The starting design was an antibody Fv directed at the ferredoxin subunit of a non-heme iron oxygenase from Polaromonas.

The target: MNNDWIKAAEVSEVESDGTFGVELGGQEICLYKLDDGIYATDGKCTHGDAYLAQGFIVEGSLIECPLHEGTFDIKTGAPTGAPCSVALKCHKVKVTDGVIYIHLDR

The starting design: VH: QVQLVQSGAEVKKPGASVKVSCKASGYTSDHYDMHWVRQAPGQGLEWMGEISLNSGKTNYNEKFKSRVTMTRDTSTSTVYMELSSLRSEDTAVYYCARSKRYTYIPLWGQGTTVTVSS VL: DIQMTQSPSSLSASVGDRVTITCRASQGIARLLAWYQQKPGKAPKLLIYSASRLKTGVPSRFSGSGSGTDFTFTISSLQPEDIATYYCQQYLFKPYTFGQGTKLEIK

Here is the predicted structure of the unmutated complex.
Amino acid sequence: MNNDWIKAAEVSEVESDGTFGVELGGQEICLYKLDDGIYATDGKCTHGDAYLAQGFIVEGSLIECPLHEGTFDIKTGAPTGAPCSVALKCHKVKVTDGVIYIHLDR
Amino acid sequence: QVQLVQSGAEVKKPGASVKVSCKASGYTSDHYDMHWVRQAPGQGLEWMGEISLNSGKTNYNEKFKSRVTMTRDTSTSTVYMELSSLRSEDTAVYYCARSKRYTYIPLWGQGTTVTVSS
Amino acid sequence: DIQMTQSPSSLSASVGDRVTITCRASQGIARLLAWYQQKPGKAPKLLIYSASRLKTGVPSRFSGSGSGTDFTFTISSLQPEDIATYYCQQYLFKPYTFGQGTKLEIK
């Protein structure tokens, strides 16, 4: 069991409706600031060699892959638009005193 | 607000090395990449490579890979670019610049002029 | 490596003119294209990212469009302070590559 929370970034570093790429524990992670909170997924698109931090949040809660414009649900990781077919891994997030912490899903 | 301040102009002879520094004033996190971009007189911009402030990992343009070394000193918020075996074609302004990971480059240093002449 | 070709290499225009610069990528780069302004003796300044998004604080007379391989940069009404060289740059793949630049002068 892993109870460690890793500091990822300050909330102020992530723009509203925006992405922020970080590397934590040797993993590429993408942070997202949505209207209802901060979310995190693996940072690489599962379809191709692209980084989701290069993409756009669309429809308020989907992340569009920059290479092929396929989409994933940011909150669940589920692929939501072709050609994406393999889910992203999501990571638990907590925000304390303006700091984003992540519990990396193994 | 972060600013990038580079070391001063250099004059070198062919075959020498040059090491340019770039210091960040103001720091929020280490999840940024530092880039080096050069511009020969009257010419365009040429990306030389990058260093991750988080890990120190480098990614060099193959054109320079055998002659360039980029390093960082986290305690002083400073990165360095060293270019060895200088030729007259290396005469250029060398810019350091900072981006979030994998993105466009919004923050640039003032540039450092390196002149290589016999 | 992705080649970025700008057109024209230079142009002259009058204050108030609409100015258009194009940039072509040698392969698809989606919308991962930035435009920079560089004045003599100065570092490049980011104007536009993601092909069409204005950096905060950039005047609205600047705009960009395109995706894939063909991109356009426009100044809707040229001002004296817009004299500069303009560069496109792709950031989808490493190495990052720039167009050769477009030098803009006032008539």
């Amino acid at each position: 069991m892993n109870n460690d929370w890793i500091k990822a970034a300050e909330v102020s570093e992530v723009e509203s409706d925006g992405t922020f790429g970080v590397e934590l524990g040797g993993q590429e992670i993408c942070l997202y600031k949505l209207d209802d909170g901060i979310y995190a997924t693996d940072g690489k698109c599962t379809h191709g060699d692209a980084y989701l931090a290069q993409g756009f949040i669309v429809e308020g809660s989907l992340i569009e892959c920059p290479l092929h414009e396929g989409t994933f649900d940011i909150k669940t990781g589920a692929p939501t638009g072709a050609p994406c077919s393999v889910a992203l891994k999501c990571h638990k997030v907590k925000v304390t005193d303006g700091v984003i912490y992540i519990h990396l899903d193994r | 607000q972060v600013q990038l301040v580079q070391s001063g102009a250099e004059v070198k002879k062919p075959g020498a090395s040059v090491k340019v520094s770039c210091k960040a004033s103001g720091y929020t996190s280490d999840h940024y990449d530092m880039h080096w971009v050069r511009q020969a007189p009257g010419q365009g911009l040429e990306w030389m490579g990058e260093i991750s402030l988080n890990s120190g990992k480098t990614n060099y343009n193959e054109k320079f890979k055998s002659r360039v070394t980029m390093t960082r000193d986290t305690s002083t918020s400073t990165v360095y670019m060293e270019l060895s075996s200088l030729r007259s074609e290396d005469t250029a302004v060398y810019y350091c610049a900072r981006s979030k990971r994998y993105t466009y480059i919004p923050l640039w240093g003032q540039g450092t002029t390196v002149t290589v002449s016999s | 490596d992705i080649q970025m070709t700008q057109s024209p290499s230079s142009l002259s225009a009058s204050v108030g003119d609409r100015v258009t610069i194009t940039c072509r990528a040698s392969q698809g780069i989606a919308r991962l294209l930035a435009w920079y302004q560089q004045k003599p003796g100065k570092a490049p300044k980011l104007l536009i990212y993601s092909a069409s998004r204005l950096k905060t604080g950039v005047p609205s007379r600047f705009s960009g469009s395109g995706s894939g391989t063909d991109f356009t940069f426009t100044i809707s009404s040229l001002q004296p302070e817009d004299i500069a060289t303009y560069y496109c740059q792709q950031y989808l793949f490493k190495p990052y590559t720039f167009g050769q630049g477009t030098k803009l002068e006032i008539k």

All structures and outcomes here came from computational prediction, not measurement, and real binding may differ. Numbering runs sequentially along each chain, without an antibody numbering scheme.

Let us begin with how the design sat. In CDR-H1, heavy-chain Thr28, Ser29 and Tyr32 hydrogen-bonded to target Glu13, while heavy-chain His31 lay against target Phe20 and Val22. In CDR-H3, heavy-chain Arg101 and Tyr102 converged on target Glu28, and the tyrosine also reached target Tyr51 and Gln54. Light-chain Arg31 formed salt bridges with target Glu64 and Glu69, and light-chain Ser50 and Arg53 rested on target Phe56. Each variant was made from the best design at that point, which we will call the parent.

## Variant 1: CDR-H3 and the light-chain loops

The heavy-chain Tyr102Glu + light-chain Leu32Gln + Arg53Leu + Leu92Gln variant was predicted to be a far weaker binder than the starting design. It could not be placed reliably on the target, so its contacts are unknown. A glutamate near target Glu28 may have been repelled, but the other substitutions could equally have contributed.

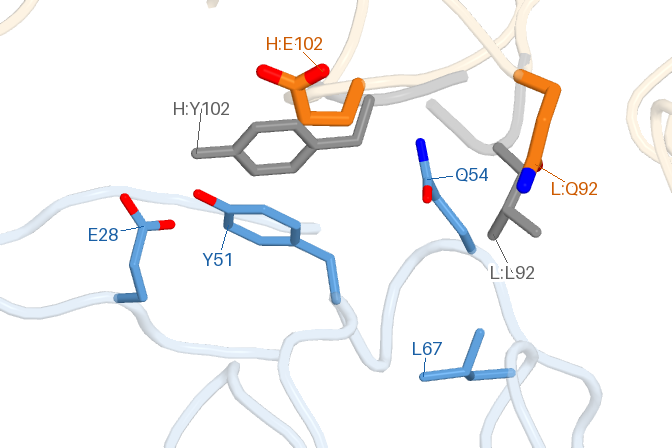
Heavy-chain Tyr102Glu + light-chain Leu92Gln, with old side chains in gray, new ones in orange, and target Glu28, Tyr51, Gln54 and Leu67 in blue. The close-ups each come from a single predicted structure, whose polar contacts are dashed; the description keeps to bonds found in a majority of the models.

## Variant 2: heavy-chain 31

Following heavy-chain His31Trp, the design was expected to bind about as strongly as before, and histidine stayed. Tryptophan preserved the hydrogen bond to the backbone of target Ala8 and extended the packing from target Phe20 and Val22 to Ala8, Glu23 and Leu24. Covering more surface brought no evident benefit.

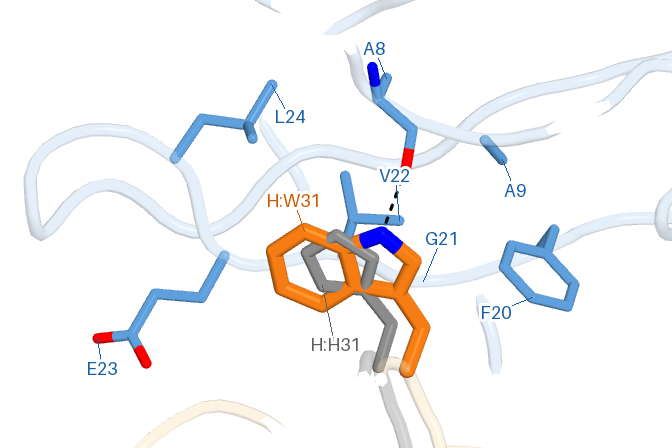
Heavy-chain His31Trp beside target Ala8, Phe20, Val22, Glu23 and Leu24.

## Variant 3: heavy-chain 31

In the modelled complex, heavy-chain His31Gln bound more favorably than the parent and was carried forward. Glutamine still lay against target Phe20 and Val22, but its hydrogen bond went to the backbone of target Glu23 instead of Ala8. Heavy-chain Asn54 also gained a hydrogen bond to that glutamate. The flexible amide probably suited this strand better than a rigid ring.

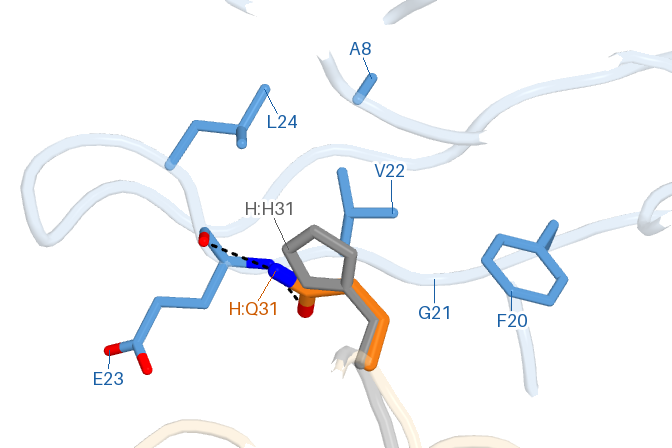
Heavy-chain His31Gln beside target Ala8, Phe20, Val22 and Glu23.

## Variant 4: heavy-chain 28

With heavy-chain Thr28Ala, predicted affinity roughly matched that of the parent, which was retained. By now this CDR-H1 threonine only grazed target Glu13, as did alanine, so the hydroxyl seemed dispensable. Heavy-chain Tyr32 lost its packing against Glu13 without apparent cost.

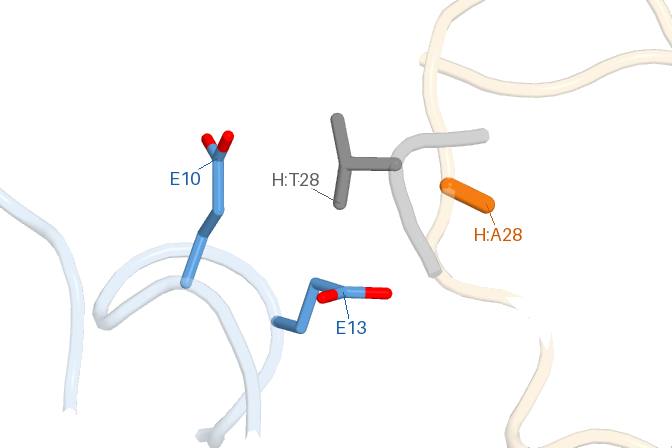
Heavy-chain Thr28Ala near target Glu10 and Glu13.

## Variant 5: heavy-chain 103

The heavy-chain Thr103Ile variant was predicted to be the stronger binder and became the parent. Threonine in this CDR-H3 position had hardly reached target Ala53, whereas isoleucine settled against target Gln54. Even a polar residue like glutamine offers methylene groups for packing, which may be why a larger, nonpolar neighbor helped.

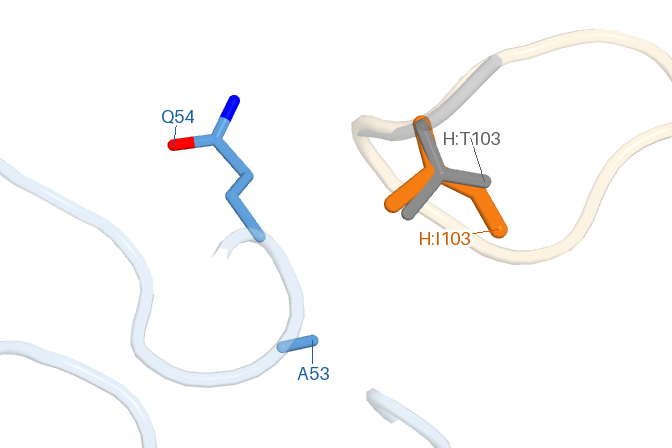
Heavy-chain Thr103Ile beside target Ala53 and Gln54.

## Variant 6: light-chain 91

Following light-chain Tyr91Pro, the design was expected to bind far more weakly and was dropped. Both residues only brushed target Gln54, so direct contact explains little. Elsewhere, heavy-chain Ser29 lost its hydrogen bond to target Glu13, and heavy-chain Arg101 came off target Val22. Proline may have distorted CDR-L3 or the pairing of the antibody chains.

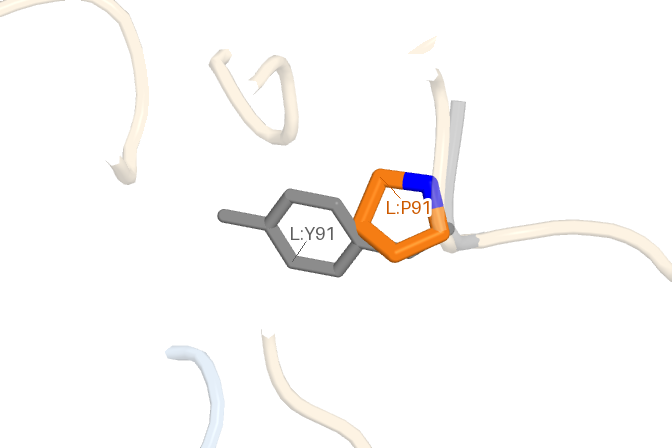
Light-chain Tyr91Pro, with no target residue near enough to draw.

## Variant 7: CDR-H1, CDR-H3 and CDR-L1

As modelled, heavy-chain Tyr27His + Arg101Asn + light-chain Arg31Asn + Leu32Thr bound less favorably than the parent and was set aside. Removing the arginines took away the salt bridges to target Glu28, Glu64 and Glu69, and packing thinned at target Glu10 and Gln54. New contacts, including a salt bridge from light-chain Arg53 to target Asp17, apparently did not compensate. We cannot single out one cause.

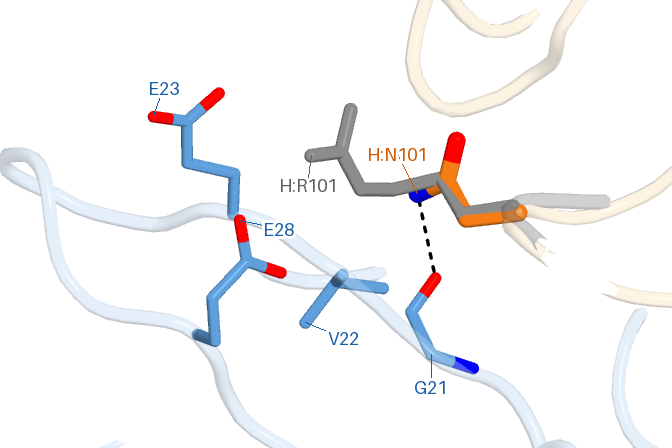
Heavy-chain Arg101Asn beside target Gly21, Val22, Glu23 and Glu28.

## Variant 8: heavy-chain 102

With heavy-chain Tyr102Met, predicted affinity decreased, and tyrosine stayed. Methionine kept the contacts with target Tyr51 and Gln54 but neither hydrogen-bonded to nor packed against target Glu28. Light-chain Leu32 also slipped off target Pro66. This suggests that a ring bearing a hydrogen-bond donor fitted better than a flexible, nonpolar chain.

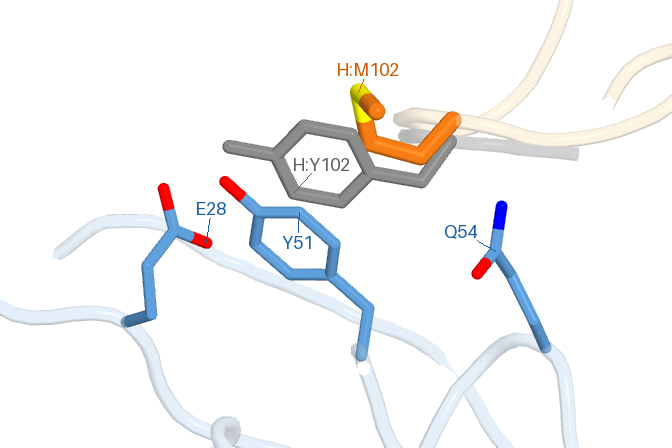
Heavy-chain Tyr102Met among target Glu28, Tyr51 and Gln54.

## Variant 9: heavy-chain 103

The heavy-chain Ile103Leu variant was computed to bind neither more strongly nor more weakly, so isoleucine remained. Both isomers leaned on target Gln54, suggesting that nonpolar bulk mattered more than where the side chain branched.

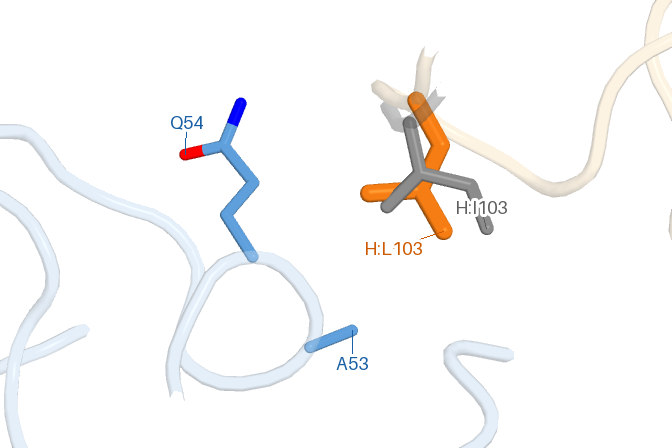
Heavy-chain Ile103Leu beside target Ala53 and Gln54.

## Variant 10: heavy-chain 102

After heavy-chain Tyr102His, predicted binding was about as strong as before, and the parent stood. Histidine, another ring able to donate a hydrogen bond, kept the bond to target Glu28 and the contacts with target Tyr51 and Gln54, though it no longer packed against Glu28. Heavy-chain Arg101 gained contact with target Glu23, while light-chain Arg31 lost its salt bridge to target Glu64.

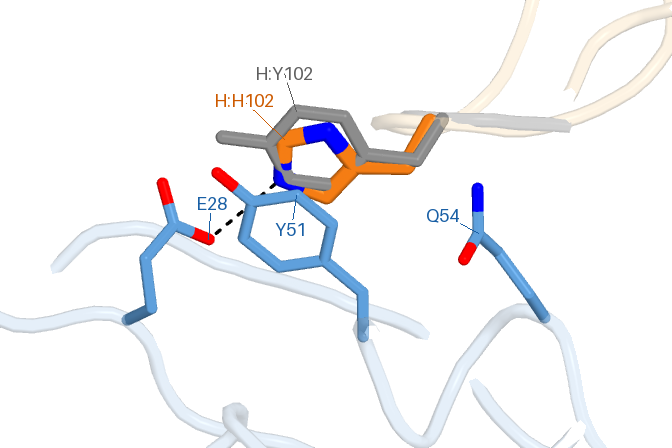
Heavy-chain Tyr102His among target Glu28, Tyr51 and Gln54.

## Variant 11: CDR-H1 and CDR-H3

In the computed complex, heavy-chain Asp33Tyr + Tyr102His + Ile103Thr + Ile105Pro bound less favorably and was not kept. The histidine behaved as it had alone, but the return to threonine gave up isoleucine's packing against target Gln54, a likely cost. Heavy-chain positions 33 and 105 had no stable target contact before or after, though they could have affected loop shape. Heavy-chain Ser29 and Lys100 also lost their hydrogen bonds to target Glu13.

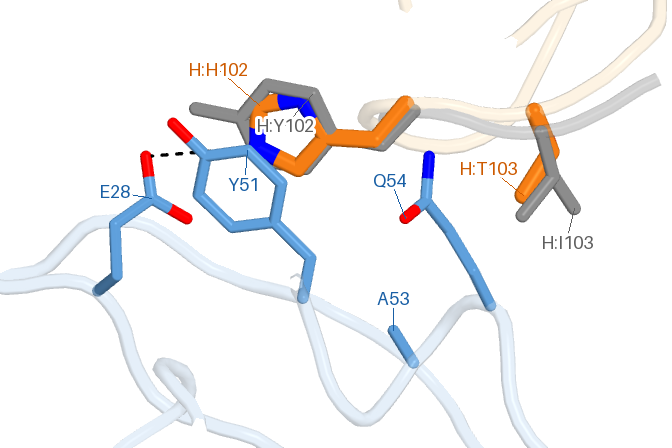
Heavy-chain Tyr102His + Ile103Thr with target Glu28, Tyr51, Ala53 and Gln54.

## Variant 12: heavy-chain 101

With heavy-chain Arg101Leu, expected affinity stayed about level, leaving the parent in place. Leucine preserved the packing against target Gly21 and Val22 but gave up the salt bridge to target Glu28. Notice that heavy-chain Tyr102 lost its hold on Glu28 too. That glutamate therefore seemed dispensable here, and losing it may not fully explain the earlier methionine result.

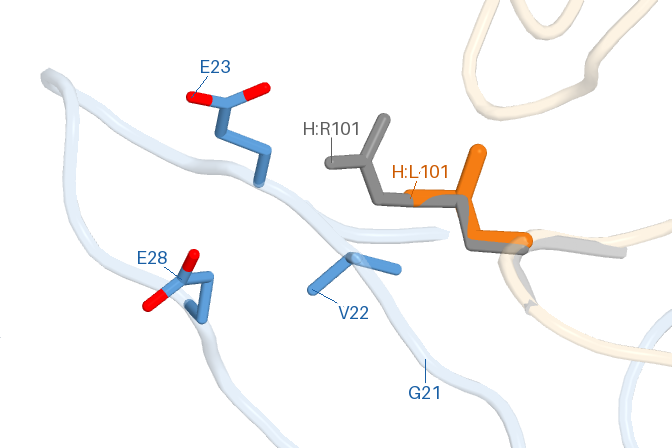
Heavy-chain Arg101Leu beside target Gly21, Val22 and Glu28.

## Variant 13: the heavy-chain loops

Following heavy-chain Ser29Gly + Asn54Ile + Arg101Leu + Tyr102His, the design was predicted to bind more strongly, and all four substitutions were carried forward. Glycine and isoleucine gave up hydrogen bonds to target Glu13 and the Glu23 backbone, respectively. Leucine lost the salt bridge but still covered target Gly21 and Val22, and histidine hydrogen-bonded to target Glu28.

These contacts do not explain the gain. The leucine and histidine had each been neutral alone, so the benefit may have come from their pairing, from the other substitutions, or from both.

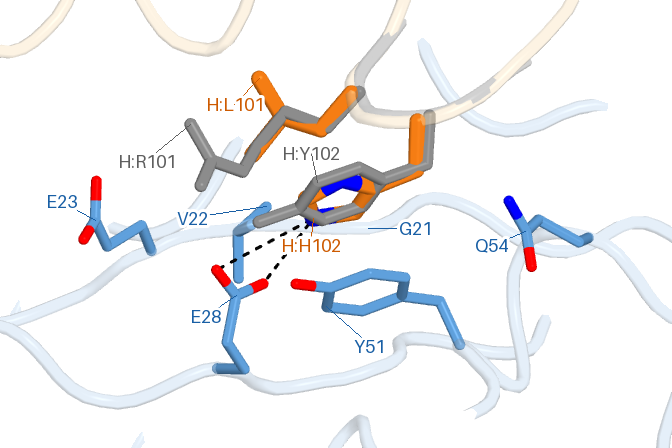
Heavy-chain Arg101Leu + Tyr102His with target Gly21, Val22, Glu28, Tyr51 and Gln54.

## Variant 14: heavy-chain 57

Built from this new parent, heavy-chain Lys57Glu was predicted to be neither a stronger nor a weaker binder and was not adopted. Neither residue at this CDR-H2 position made lasting contact with the target, which probably explains why reversing the charge was tolerated.

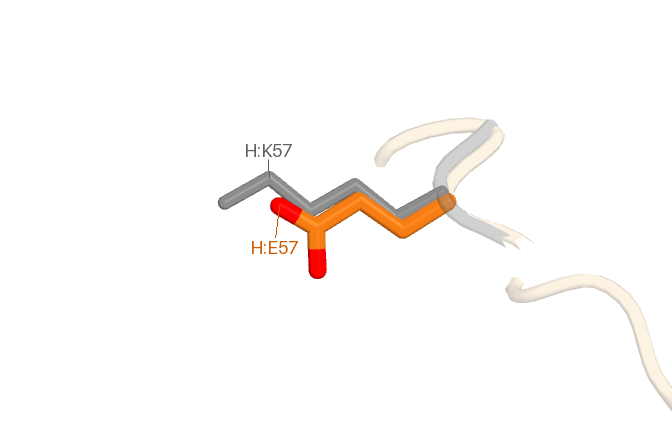
Heavy-chain Lys57Glu, with no target residue within drawing range.

## Variant 15: heavy-chain 54

In the modelled complex, heavy-chain Ile54Val bound about as favorably as the parent, so isoleucine stayed. Valine rested against target Glu23, which isoleucine had only skimmed, but this closer CDR-H2 contact made no clear difference.

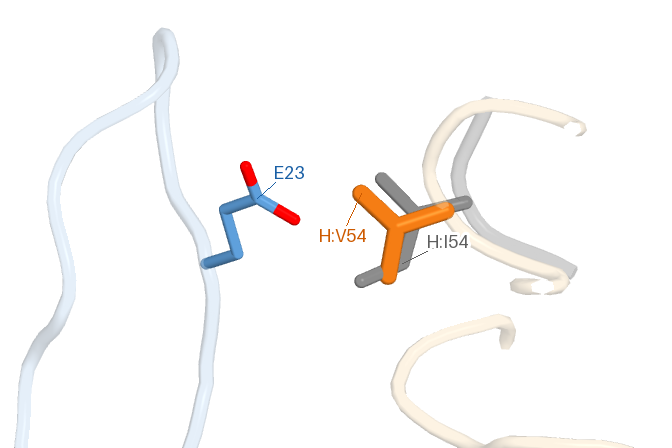
Heavy-chain Ile54Val beside target Glu23.

## Variant 16: heavy-chain 31

With heavy-chain Gln31Phe, predicted affinity fell sharply, and glutamine was retained. Phenylalanine covered target Phe20 and Val22 and added Ala8, Ala9 and Leu24, but lost the hydrogen bond to the backbone of target Glu23. Histidine, tryptophan and glutamine had all bonded to the target backbone from here. Since bulky tryptophan had been tolerated, albeit in an earlier parent, the missing polar group is a likelier cause than size.

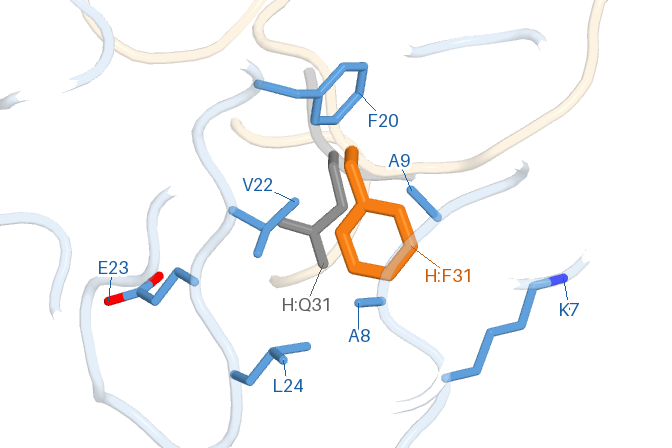
Heavy-chain Gln31Phe beside target Ala8, Ala9, Phe20, Val22, Glu23 and Leu24.

## Variant 17: CDR-H3, CDR-L1 and CDR-L2

The heavy-chain Ile103Ser + light-chain Leu32Thr + Ser50Trp + Arg53Leu variant was predicted to be the weaker binder and was discarded. Tryptophan spread over target Gly55, Phe56 and Pro66, and the new leucine stayed on Phe56. However, the serine and threonine both gave up packing against target Gln54. That loss plausibly outweighed the added surface, although the effects cannot be separated.

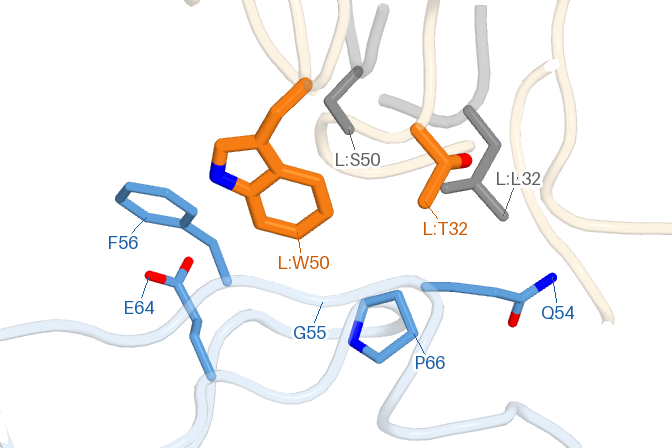
Light-chain Leu32Thr + Ser50Trp with target Gln54, Gly55, Phe56 and Pro66.

## What this target asks of a binder

The best design overall was variant 13, carrying heavy-chain Ser29Gly + His31Gln + Asn54Ile + Arg101Leu + Tyr102His + Thr103Ile and an unchanged light chain. It was predicted to bind far better than the starting design, with a confidently modelled interface.

Its sequence: VH: QVQLVQSGAEVKKPGASVKVSCKASGYTGDQYDMHWVRQAPGQGLEWMGEISLISGKTNYNEKFKSRVTMTRDTSTSTVYMELSSLRSEDTAVYYCARSKLHIYIPLWGQGTTVTVSS VL: DIQMTQSPSSLSASVGDRVTITCRASQGIARLLAWYQQKPGKAPKLLIYSASRLKTGVPSRFSGSGSGTDFTFTISSLQPEDIATYYCQQYLFKPYTFGQGTKLEIK

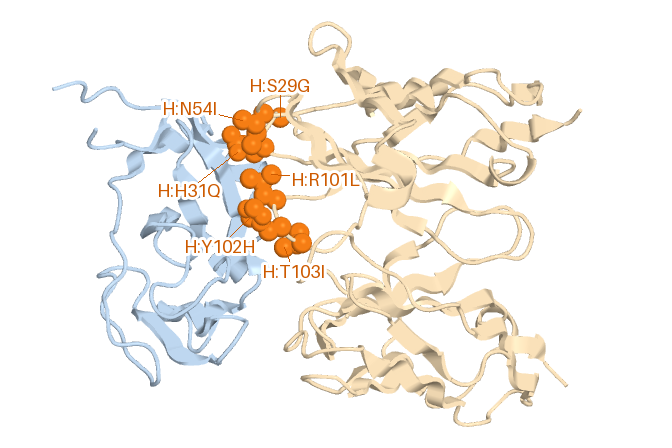
The final complex, with the target in pale blue, the binder in pale orange and side chains that differ from the start as orange spheres.

So what should we take away? Along the target strand from Phe20 to Glu23, the predictions favored a residue at heavy-chain 31 that both packed and hydrogen-bonded to the backbone, with glutamine the best tried. Heavy-chain Tyr32 and Lys100, never varied, held target Glu13 and Phe20. Heavy-chain 101 covered target Gly21 and Val22 and did not need a charge.

Around target Gln54, the predictions favored a polar ring, histidine or tyrosine, at heavy-chain 102 and a nonpolar side chain, isoleucine or leucine, at heavy-chain 103. They also favored keeping light-chain Leu32 against Gln54 and light-chain Arg31 beside target Glu64 and Glu69, though that evidence came only from combined substitutions.

The choices to avoid, on these predictions, were phenylalanine at heavy-chain 31, methionine at heavy-chain 102, small polar residues at heavy-chain 103 and proline at light-chain 91. Above all, added contact area appeared to be no replacement for a well-placed hydrogen bond to the target's backbone.